Scientist: The target, a tail protein from a viral metagenome or perhaps one domain of it, reads: MITDDDIKEITECFVEIVNKTGELETITGSYKDKRSLAIQIVGTMISTGFIIDDGKLRMLNDGVDKPTIKVTMDKNTYWGVLNSTNSGLARAKIFTGVFTEESIMVSPLPGIGGGMLHIENVIQIFDIIAKQVMG

The starting minibinder reads: MTVEEAVEELRRIIEGLEPKVKRDLGFLVRFVVDTLSEVVNDEVVVEALEDMLEGVREYARTGKRKDLDDILSIVPSYMKAL

A model of the two together, with the target as the first chain:
Amino acid sequence: MITDDDIKEITECFVEIVNKTGELETITGSYKDKRSLAIQIVGTMISTGFIIDDGKLRMLNDGVDKPTIKVTMDKNTYWGVLNSTNSGLARAKIFTGVFTEESIMVSPLPGIGGGMLHIENVIQIFDIIAKQVMG
Amino acid sequence: MTVEEAVEELRRIIEGLEPKVKRDLGFLVRFVVDTLSEVVNDEVVVEALEDMLEGVREYARTGKRKDLDDILSIVPSYMKAL
Repeated sequence: MITDDDIKEITECFVEIVNKTGELETITGSYKDKRSLAIQIVGTMISTGFIIDDGKLRMLNDGVDKPTIKVTMDKNTYWGVLNSTNSGLARAKIFTGVFTEESIMVSPLPGIGGGMLHIENVIQIFDIIAKQVMG
Repeated sequence: MTVEEAVEELRRIIEGLEPKVKRDLGFLVRFVVDTLSEVVNDEVVVEALEDMLEGVREYARTGKRKDLDDILSIVPSYMKAL
């Protein structure tokens, strides 16, 4: 059974990997605006925050107030994405979760013609982890 | 049709669309190729791209938002099967 402590521990690993690699600098190069992203894990008190600025990603210890992008999912979905065996599977889980299963809620609402940007950032963040942890 | 031929045809049609639609469809084409190529064979990737191509052609003809929304529905069906 996945506990709140399990989620906290894997999130700390997540933060370590992201901060160590710096790879998001190149991934977000098409976005000029500073963005803030919050991931809320339903059924826990855990919320993670990120700042994307000048192509760099930084995690915030206390979450993000008034995030540009808000992502909500439950523990099992979050765990499943982070423990995907390859980045293709992680990407597929995120996309399907958002657009088909509604197991991942993204605000503002994504769609063709202005909203896919939000999903691109989410996928990029999780893609790094899937490549580094599971390989 | 090959994956490369399908992508090129999609790019050709997408190039003529509104800037925000073009950007988002460009991302979606890259996403489909990158994601599916890691887990399925090229025949399945081509099938997904052909369904997208049909949807993009219909949008280019009609300009209707429904046709854009339909593209989002087609793609997840190939992802969910994974």

Where do they meet?

Colleague: The binder's second and fourth helices face target helices carrying Arg91, Phe95 and Met116, and a glycine-rich loop around Ile112. Residues numbered 86 and above here are the target's, and lower ones are the binder's. Every structure and outcome we discuss is computed, not measured.

Scientist: Does lysine in place of Thr35, with arginine in place of Glu38, help or hurt?

Colleague: It hurts badly in the prediction, leaving no reliable pose. In the starting design, Thr35 rests against the target's Gly88 and Ala92, while Glu38 forms a salt bridge with Arg91. The new positive charges may repel that arginine.

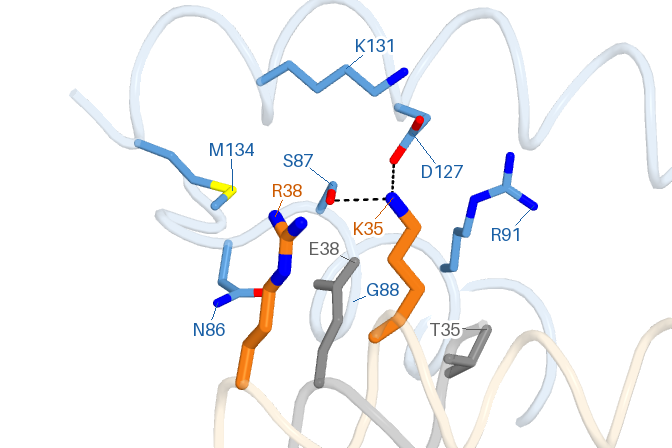
Lysine at 35 and arginine at 38 near Gly88 and Arg91, with old side chains gray, new ones orange and target residues blue. Throughout, dashed lines are the polar contacts of just the one model drawn; the description keeps to bonds found in a majority of the models.

Scientist: With leucine in place of Ile71 and tryptophan in place of Met79, would the binder lose grip?

Colleague: Yes, its predicted grip loosens sharply, and its placement becomes uncertain. Ile71 normally touches Ile112, and Met79 meets Ala92. A rigid tryptophan may not fit where flexible methionine does, though the leucine could also matter.

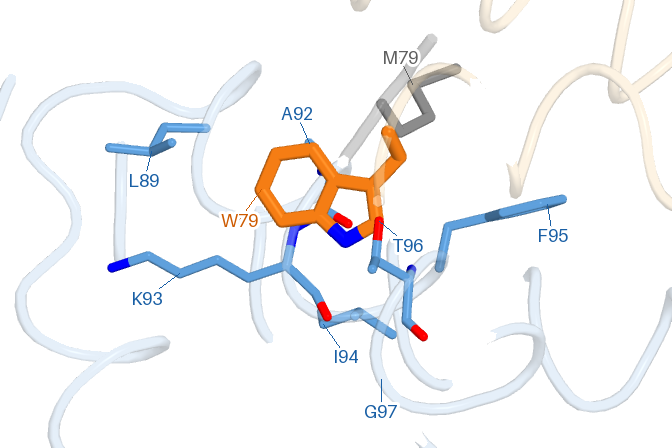
Tryptophan at 79 near Ala92 and Phe95, with the variant laid onto the earlier pose.

Scientist: Does proline in place of Val21, with leucine in place of Phe31, enhance binding?

Colleague: No, predicted binding falls steeply, with no trustworthy pose. Val21 only grazes the loop, but proline could distort the second helix. Leucine may also cover less of Arg91, Phe95 and Ile123 than the Phe31 ring does.

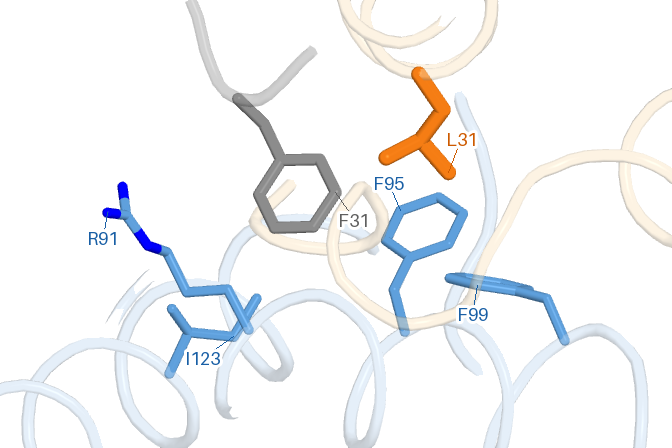
Leucine at 31 near Arg91, Phe95 and Ile123, with the variant laid onto the earlier pose.

Scientist: Suppose someone swapped in histidine for Glu38 and tryptophan for Met79. Would that be an upgrade?

Colleague: No, a predicted downgrade, again without a dependable pose. Histidine lacks the negative charge that pairs with Arg91, and tryptophan may crowd Ala92. Either could be responsible.

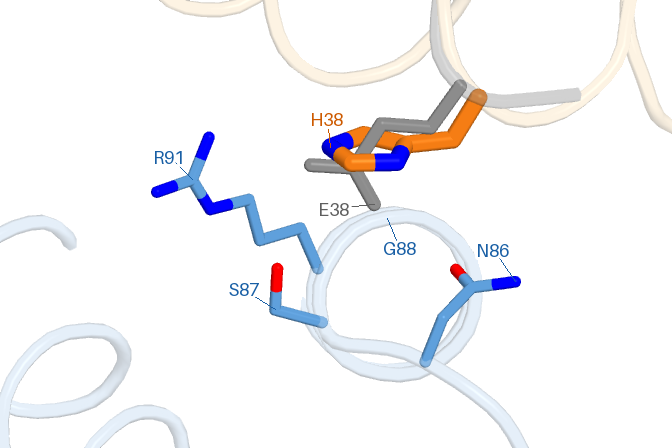
Histidine at 38 near Gly88 and Arg91.

Scientist: Does alanine in place of Val75 help or hurt?

Colleague: It is predicted to hurt. Both residues reach Phe95, and Thr35 even gains contact with Arg91. Still, alanine's lone methyl group probably buries too little of the Phe95 ring.

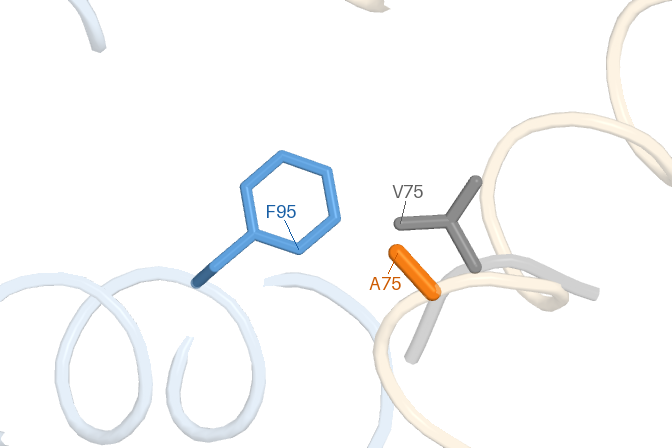
Alanine at 75 beside Phe95.

Scientist: Would the variant with isoleucine in place of Val75 lose grip?

Colleague: No, its modelled grip tightens, making it the incumbent, our best design so far. Isoleucine keeps the Phe95 contact, while Leu28 gains Ile112 and Met116, and Thr35 gains Arg91. The extra carbon may settle the neighbouring hydrophobic side chains.

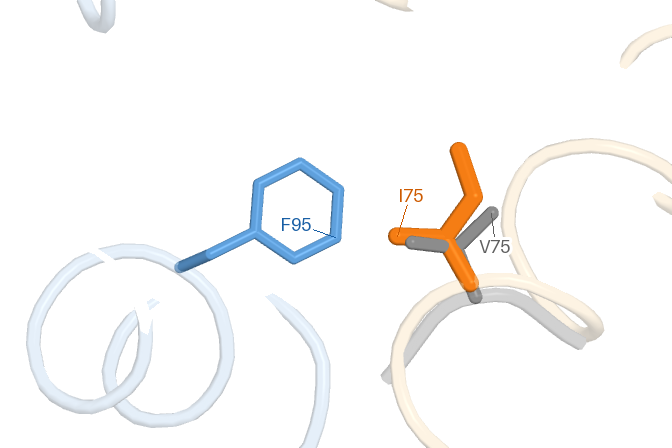
Isoleucine at 75 beside Phe95.

Scientist: Does leucine in place of Asp24, with glutamate in place of Asp34, enhance binding?

Colleague: No, it greatly reduces predicted binding and leaves the pose unresolved. Asp24 accepts hydrogen bonds from the backbone of Gly113 and Gly114, which leucine's side chain cannot do. That seems likelier to matter than lengthening Asp34, which has a backbone hydrogen bond with Arg91.

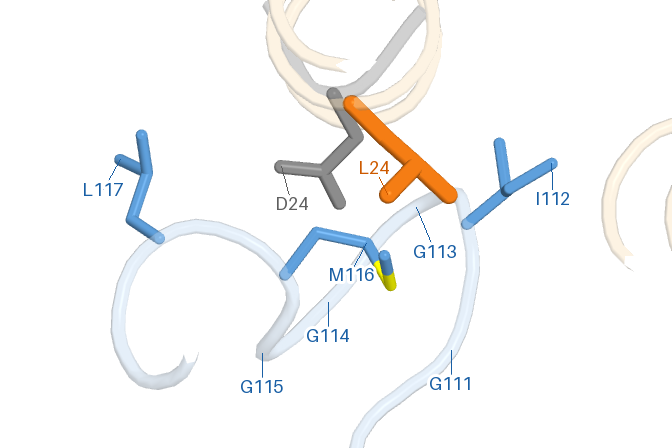
Leucine at 24 near Gly113 and Gly114, with the variant laid onto the earlier pose.

Scientist: Would glutamate in place of Arg23, with histidine in place of Pro76, be an upgrade?

Colleague: Yes, a predicted upgrade, and both join the incumbent. Position 23 still touches Leu117, while 76 shifts from Phe95 to Thr96. Glu38 trades hydrogen bonds with Ser87 and Gly88 for one with Asn86, Val39 reaches Gly88, and Leu28 leaves Phe95. Removing proline may relax the fourth helix, but that effect isn't isolated.

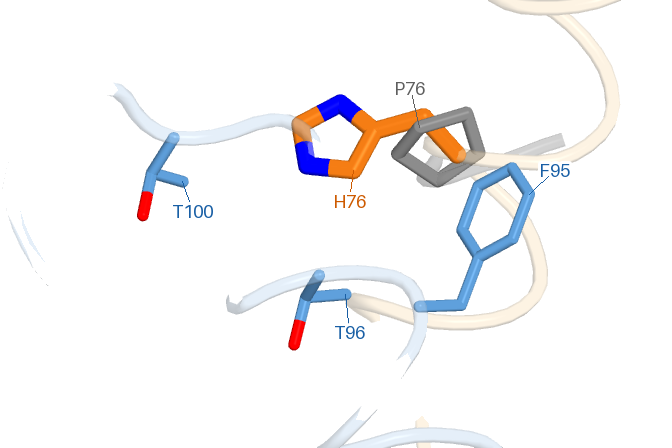
Histidine at 76 near Phe95 and Thr96.

Scientist: Does putting valine back in place of Ile75 help or hurt?

Colleague: Neither, by the prediction, so isoleucine stays. Valine still meets Phe95, while Phe27 gains Ile119 and Leu72 loses Ile112. Isoleucine's earlier advantage seems to depend on its surroundings.

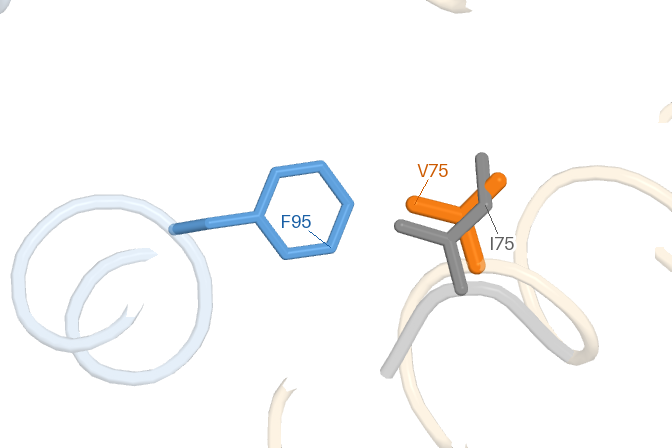
Valine replacing isoleucine at 75, beside Phe95.

Scientist: With leucine in place of Lys20 and glutamine in place of Arg65, would the binder lose grip?

Colleague: No, its expected grip stays about the same, and neither is kept. Leucine touches Gly114 as well as Gly113, but glutamine drops the arginine's hydrogen bond to the Ile112 backbone, and Glu38 loses Asn86. These changes may cancel, or each may matter little.

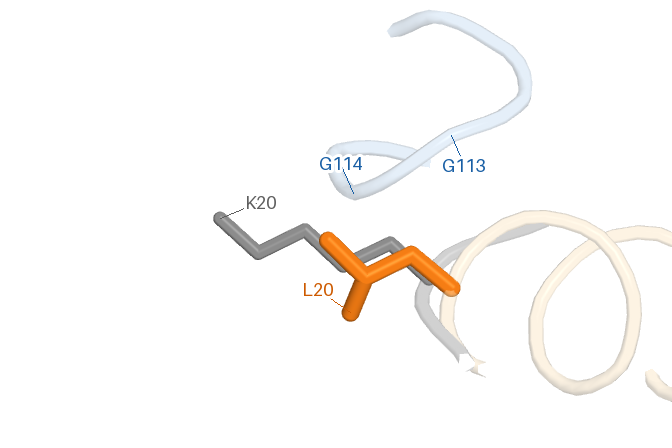
Leucine at 20 near Gly113 and Gly114.

Scientist: Does leucine in place of Lys80, with phenylalanine in place of Leu82, enhance binding?

Colleague: No, it reduces predicted binding. The original residues only skim the target, whereas the leucine meets Thr100 and the phenylalanine meets Ala92. His76 gains Phe95 and Phe99, but Glu38 loses Asn86, Val39 loses Gly88 and Leu72 loses Met116. New contacts at the binder's tail may pull it out of position elsewhere.

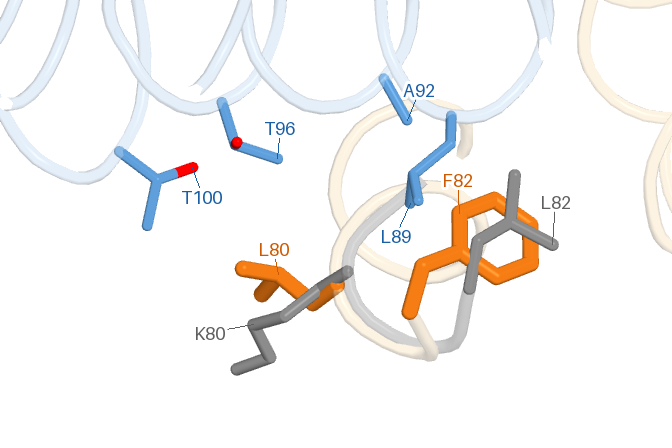
Leucine at 80 and phenylalanine at 82 near Ala92 and Thr100.

Scientist: Suppose valine went in place of His76 and alanine in place of Lys80. An upgrade?

Colleague: Yes, a computed upgrade, and this becomes the incumbent. Position 76 moves from Thr96 to Phe95, and Leu28 regains that ring, although Leu72 loses Ile112 and Met116. Alanine, like lysine, hardly reaches Thr96. Better hydrophobic cover for Phe95 is plausible, but either substitution could contribute.

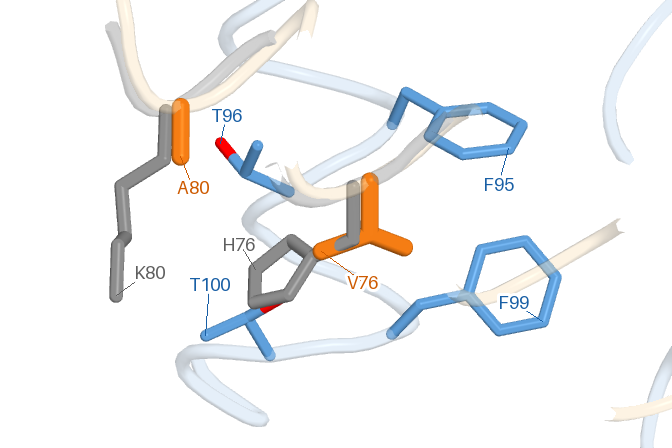
Valine at 76 and alanine at 80 near Phe95 and Thr96.

Scientist: Does phenylalanine in place of Asp24, with arginine in place of Leu68, help or hurt?

Colleague: It hurts greatly in the model. Phenylalanine still touches Ile112 and Met116 but forfeits the hydrogen bonds to the glycines. Arginine brings a charge against Ile112, where leucine was a hydrophobic match. Leu25 and Leu28 both lose Ile112, suggesting a poorer hold on the loop.

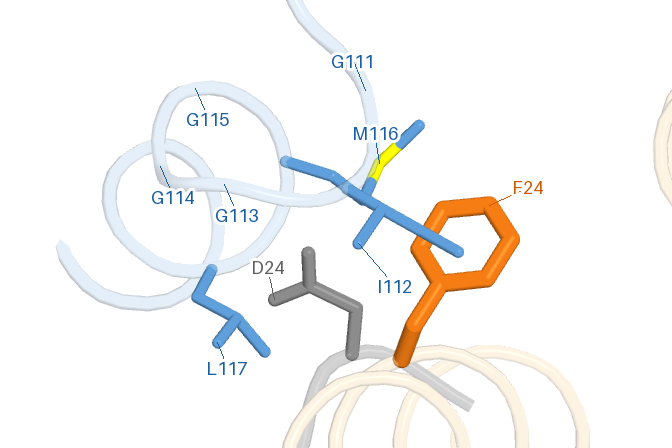
Phenylalanine at 24 near Ile112, Gly113, Gly114 and Met116.

Scientist: Would histidine in place of Asp24, with phenylalanine in place of Met79, cost grip?

Colleague: Yes, the predicted grip loosens drastically. Histidine spreads across the loop and hydrogen-bonds to Gly113, but no longer to Gly114. Phenylalanine keeps methionine's contacts with Ala92 and Phe95, while Leu72 trades Phe95 for Ile112. A compact carboxylate probably suits the loop's backbone NH groups better, though the ring at 79 may share the blame.

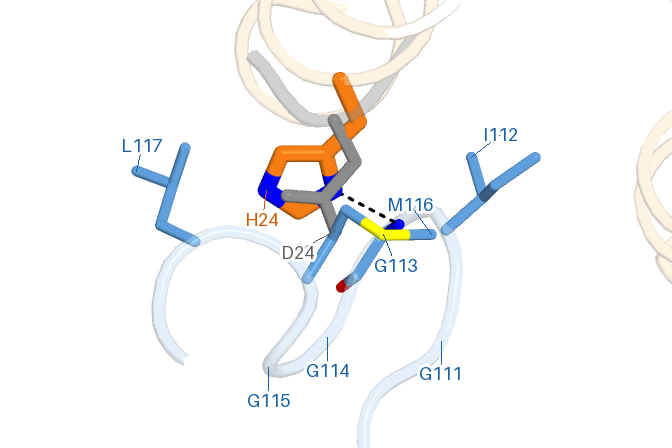
Histidine at 24 near Gly113, Gly114 and Leu117.

Scientist: Does asparagine in place of Phe31, with tyrosine in place of Thr35, enhance binding?

Colleague: No, modelled binding drops a long way. Asparagine keeps Phe95 but loses Arg91 and Ile123. Tyrosine hydrogen-bonds to Arg91 but gives up Gly88 and Ala92, and Glu38 and Val39 also leave Gly88. Despite gains elsewhere, such as Phe27 reaching Phe95, the bulky tyrosine may prop the helices apart while asparagine leaves a gap.

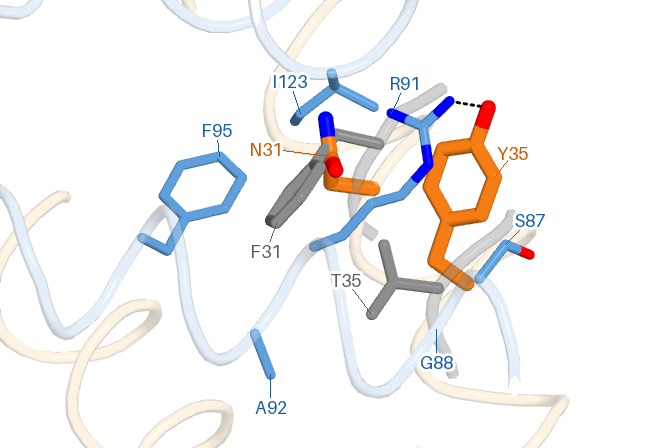
Asparagine at 31 and tyrosine at 35 near Gly88, Arg91 and Phe95.

Scientist: With Val76 now next door, would valine in place of Ile75 be an upgrade?

Colleague: No, more of a wash in the prediction, so isoleucine remains. The Phe95 contact persists, and either branched side chain appears large enough here.

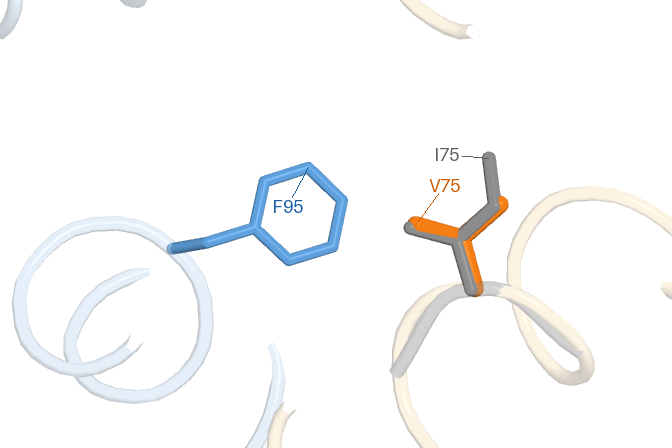
Valine in place of Ile75, next to Phe95.

Scientist: Does lysine in place of Glu23 help or hurt?

Colleague: Neither, as computed, and glutamate stays. Both lie against Leu117, so the sign of the charge seems unimportant. That points to removing Pro76 as the likelier source of the earlier joint gain.

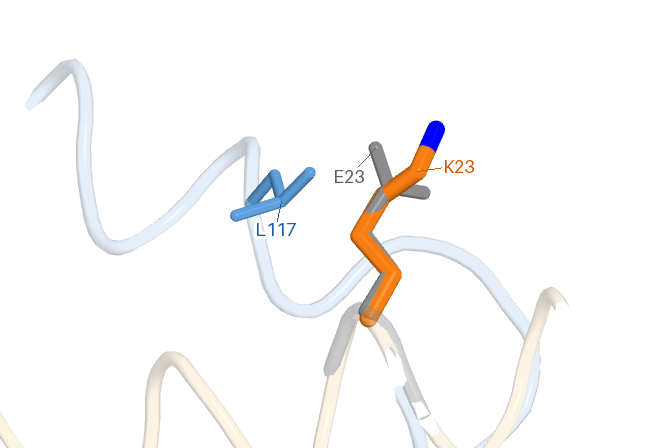
Lysine at 23 beside Leu117.

Scientist: Would the variant with glutamate in place of Phe31 lose grip?

Colleague: Yes, its predicted grip loosens. Glutamate still touches Phe95 and Ile123 and forms a salt bridge with Arg91, as Asp34 now does instead of its backbone hydrogen bond. Those pairings apparently cannot make up for putting a charge where an aromatic ring covered hydrophobic surface.

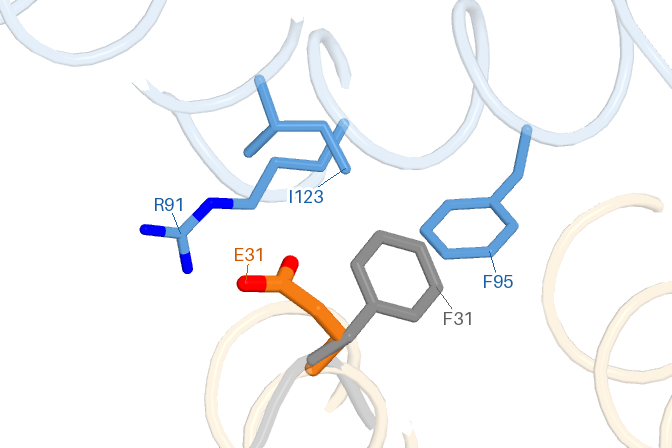
Glutamate at 31 near Arg91, Phe95 and Ile123.

Scientist: Which design comes out best overall?

Colleague: The one with glutamate in place of Arg23, isoleucine in place of Val75, valine in place of Pro76 and alanine in place of Lys80. It is predicted to bind far better than the start, with a confidently modelled interface.

Its sequence is: MTVEEAVEELRRIIEGLEPKVKEDLGFLVRFVVDTLSEVVNDEVVVEALEDMLEGVREYARTGKRKDLDDILSIIVSYMAAL

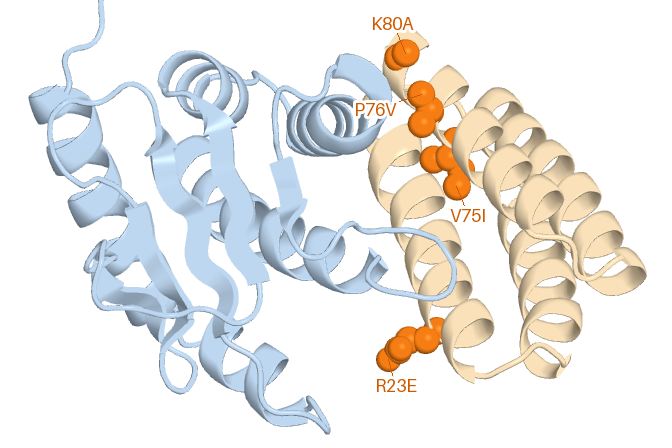
The final complex, with the target pale blue, the binder pale orange and side chains that differ from the start as orange spheres.

Scientist: So what does this target want from a binder?

Colleague: The predictions favor hydrophobic cover around the target's Phe95, supplied by the binder's Leu28, Phe31, Leu72, Ile75, Val76 and Met79. Position 31 does best as phenylalanine among the residues tried, and 75 as isoleucine or valine. At the loop, they favor Asp24 bonding to the Gly113 and Gly114 backbone, with Leu25, Leu28, Leu68 and Ile71 around Ile112. Near Gly88 and Arg91, they favor a small Thr35 and an acidic Glu38, while position 23 tolerates either charge.

They argue against alanine at 75 and glutamate at 31. Less certainly, since these substitutions come in pairs, they disfavor replacing Asp24, adding positive charge near Arg91 or at 68, putting large rings at 35 or 79, and introducing proline at 21. A new contact or salt bridge does not by itself improve predicted binding.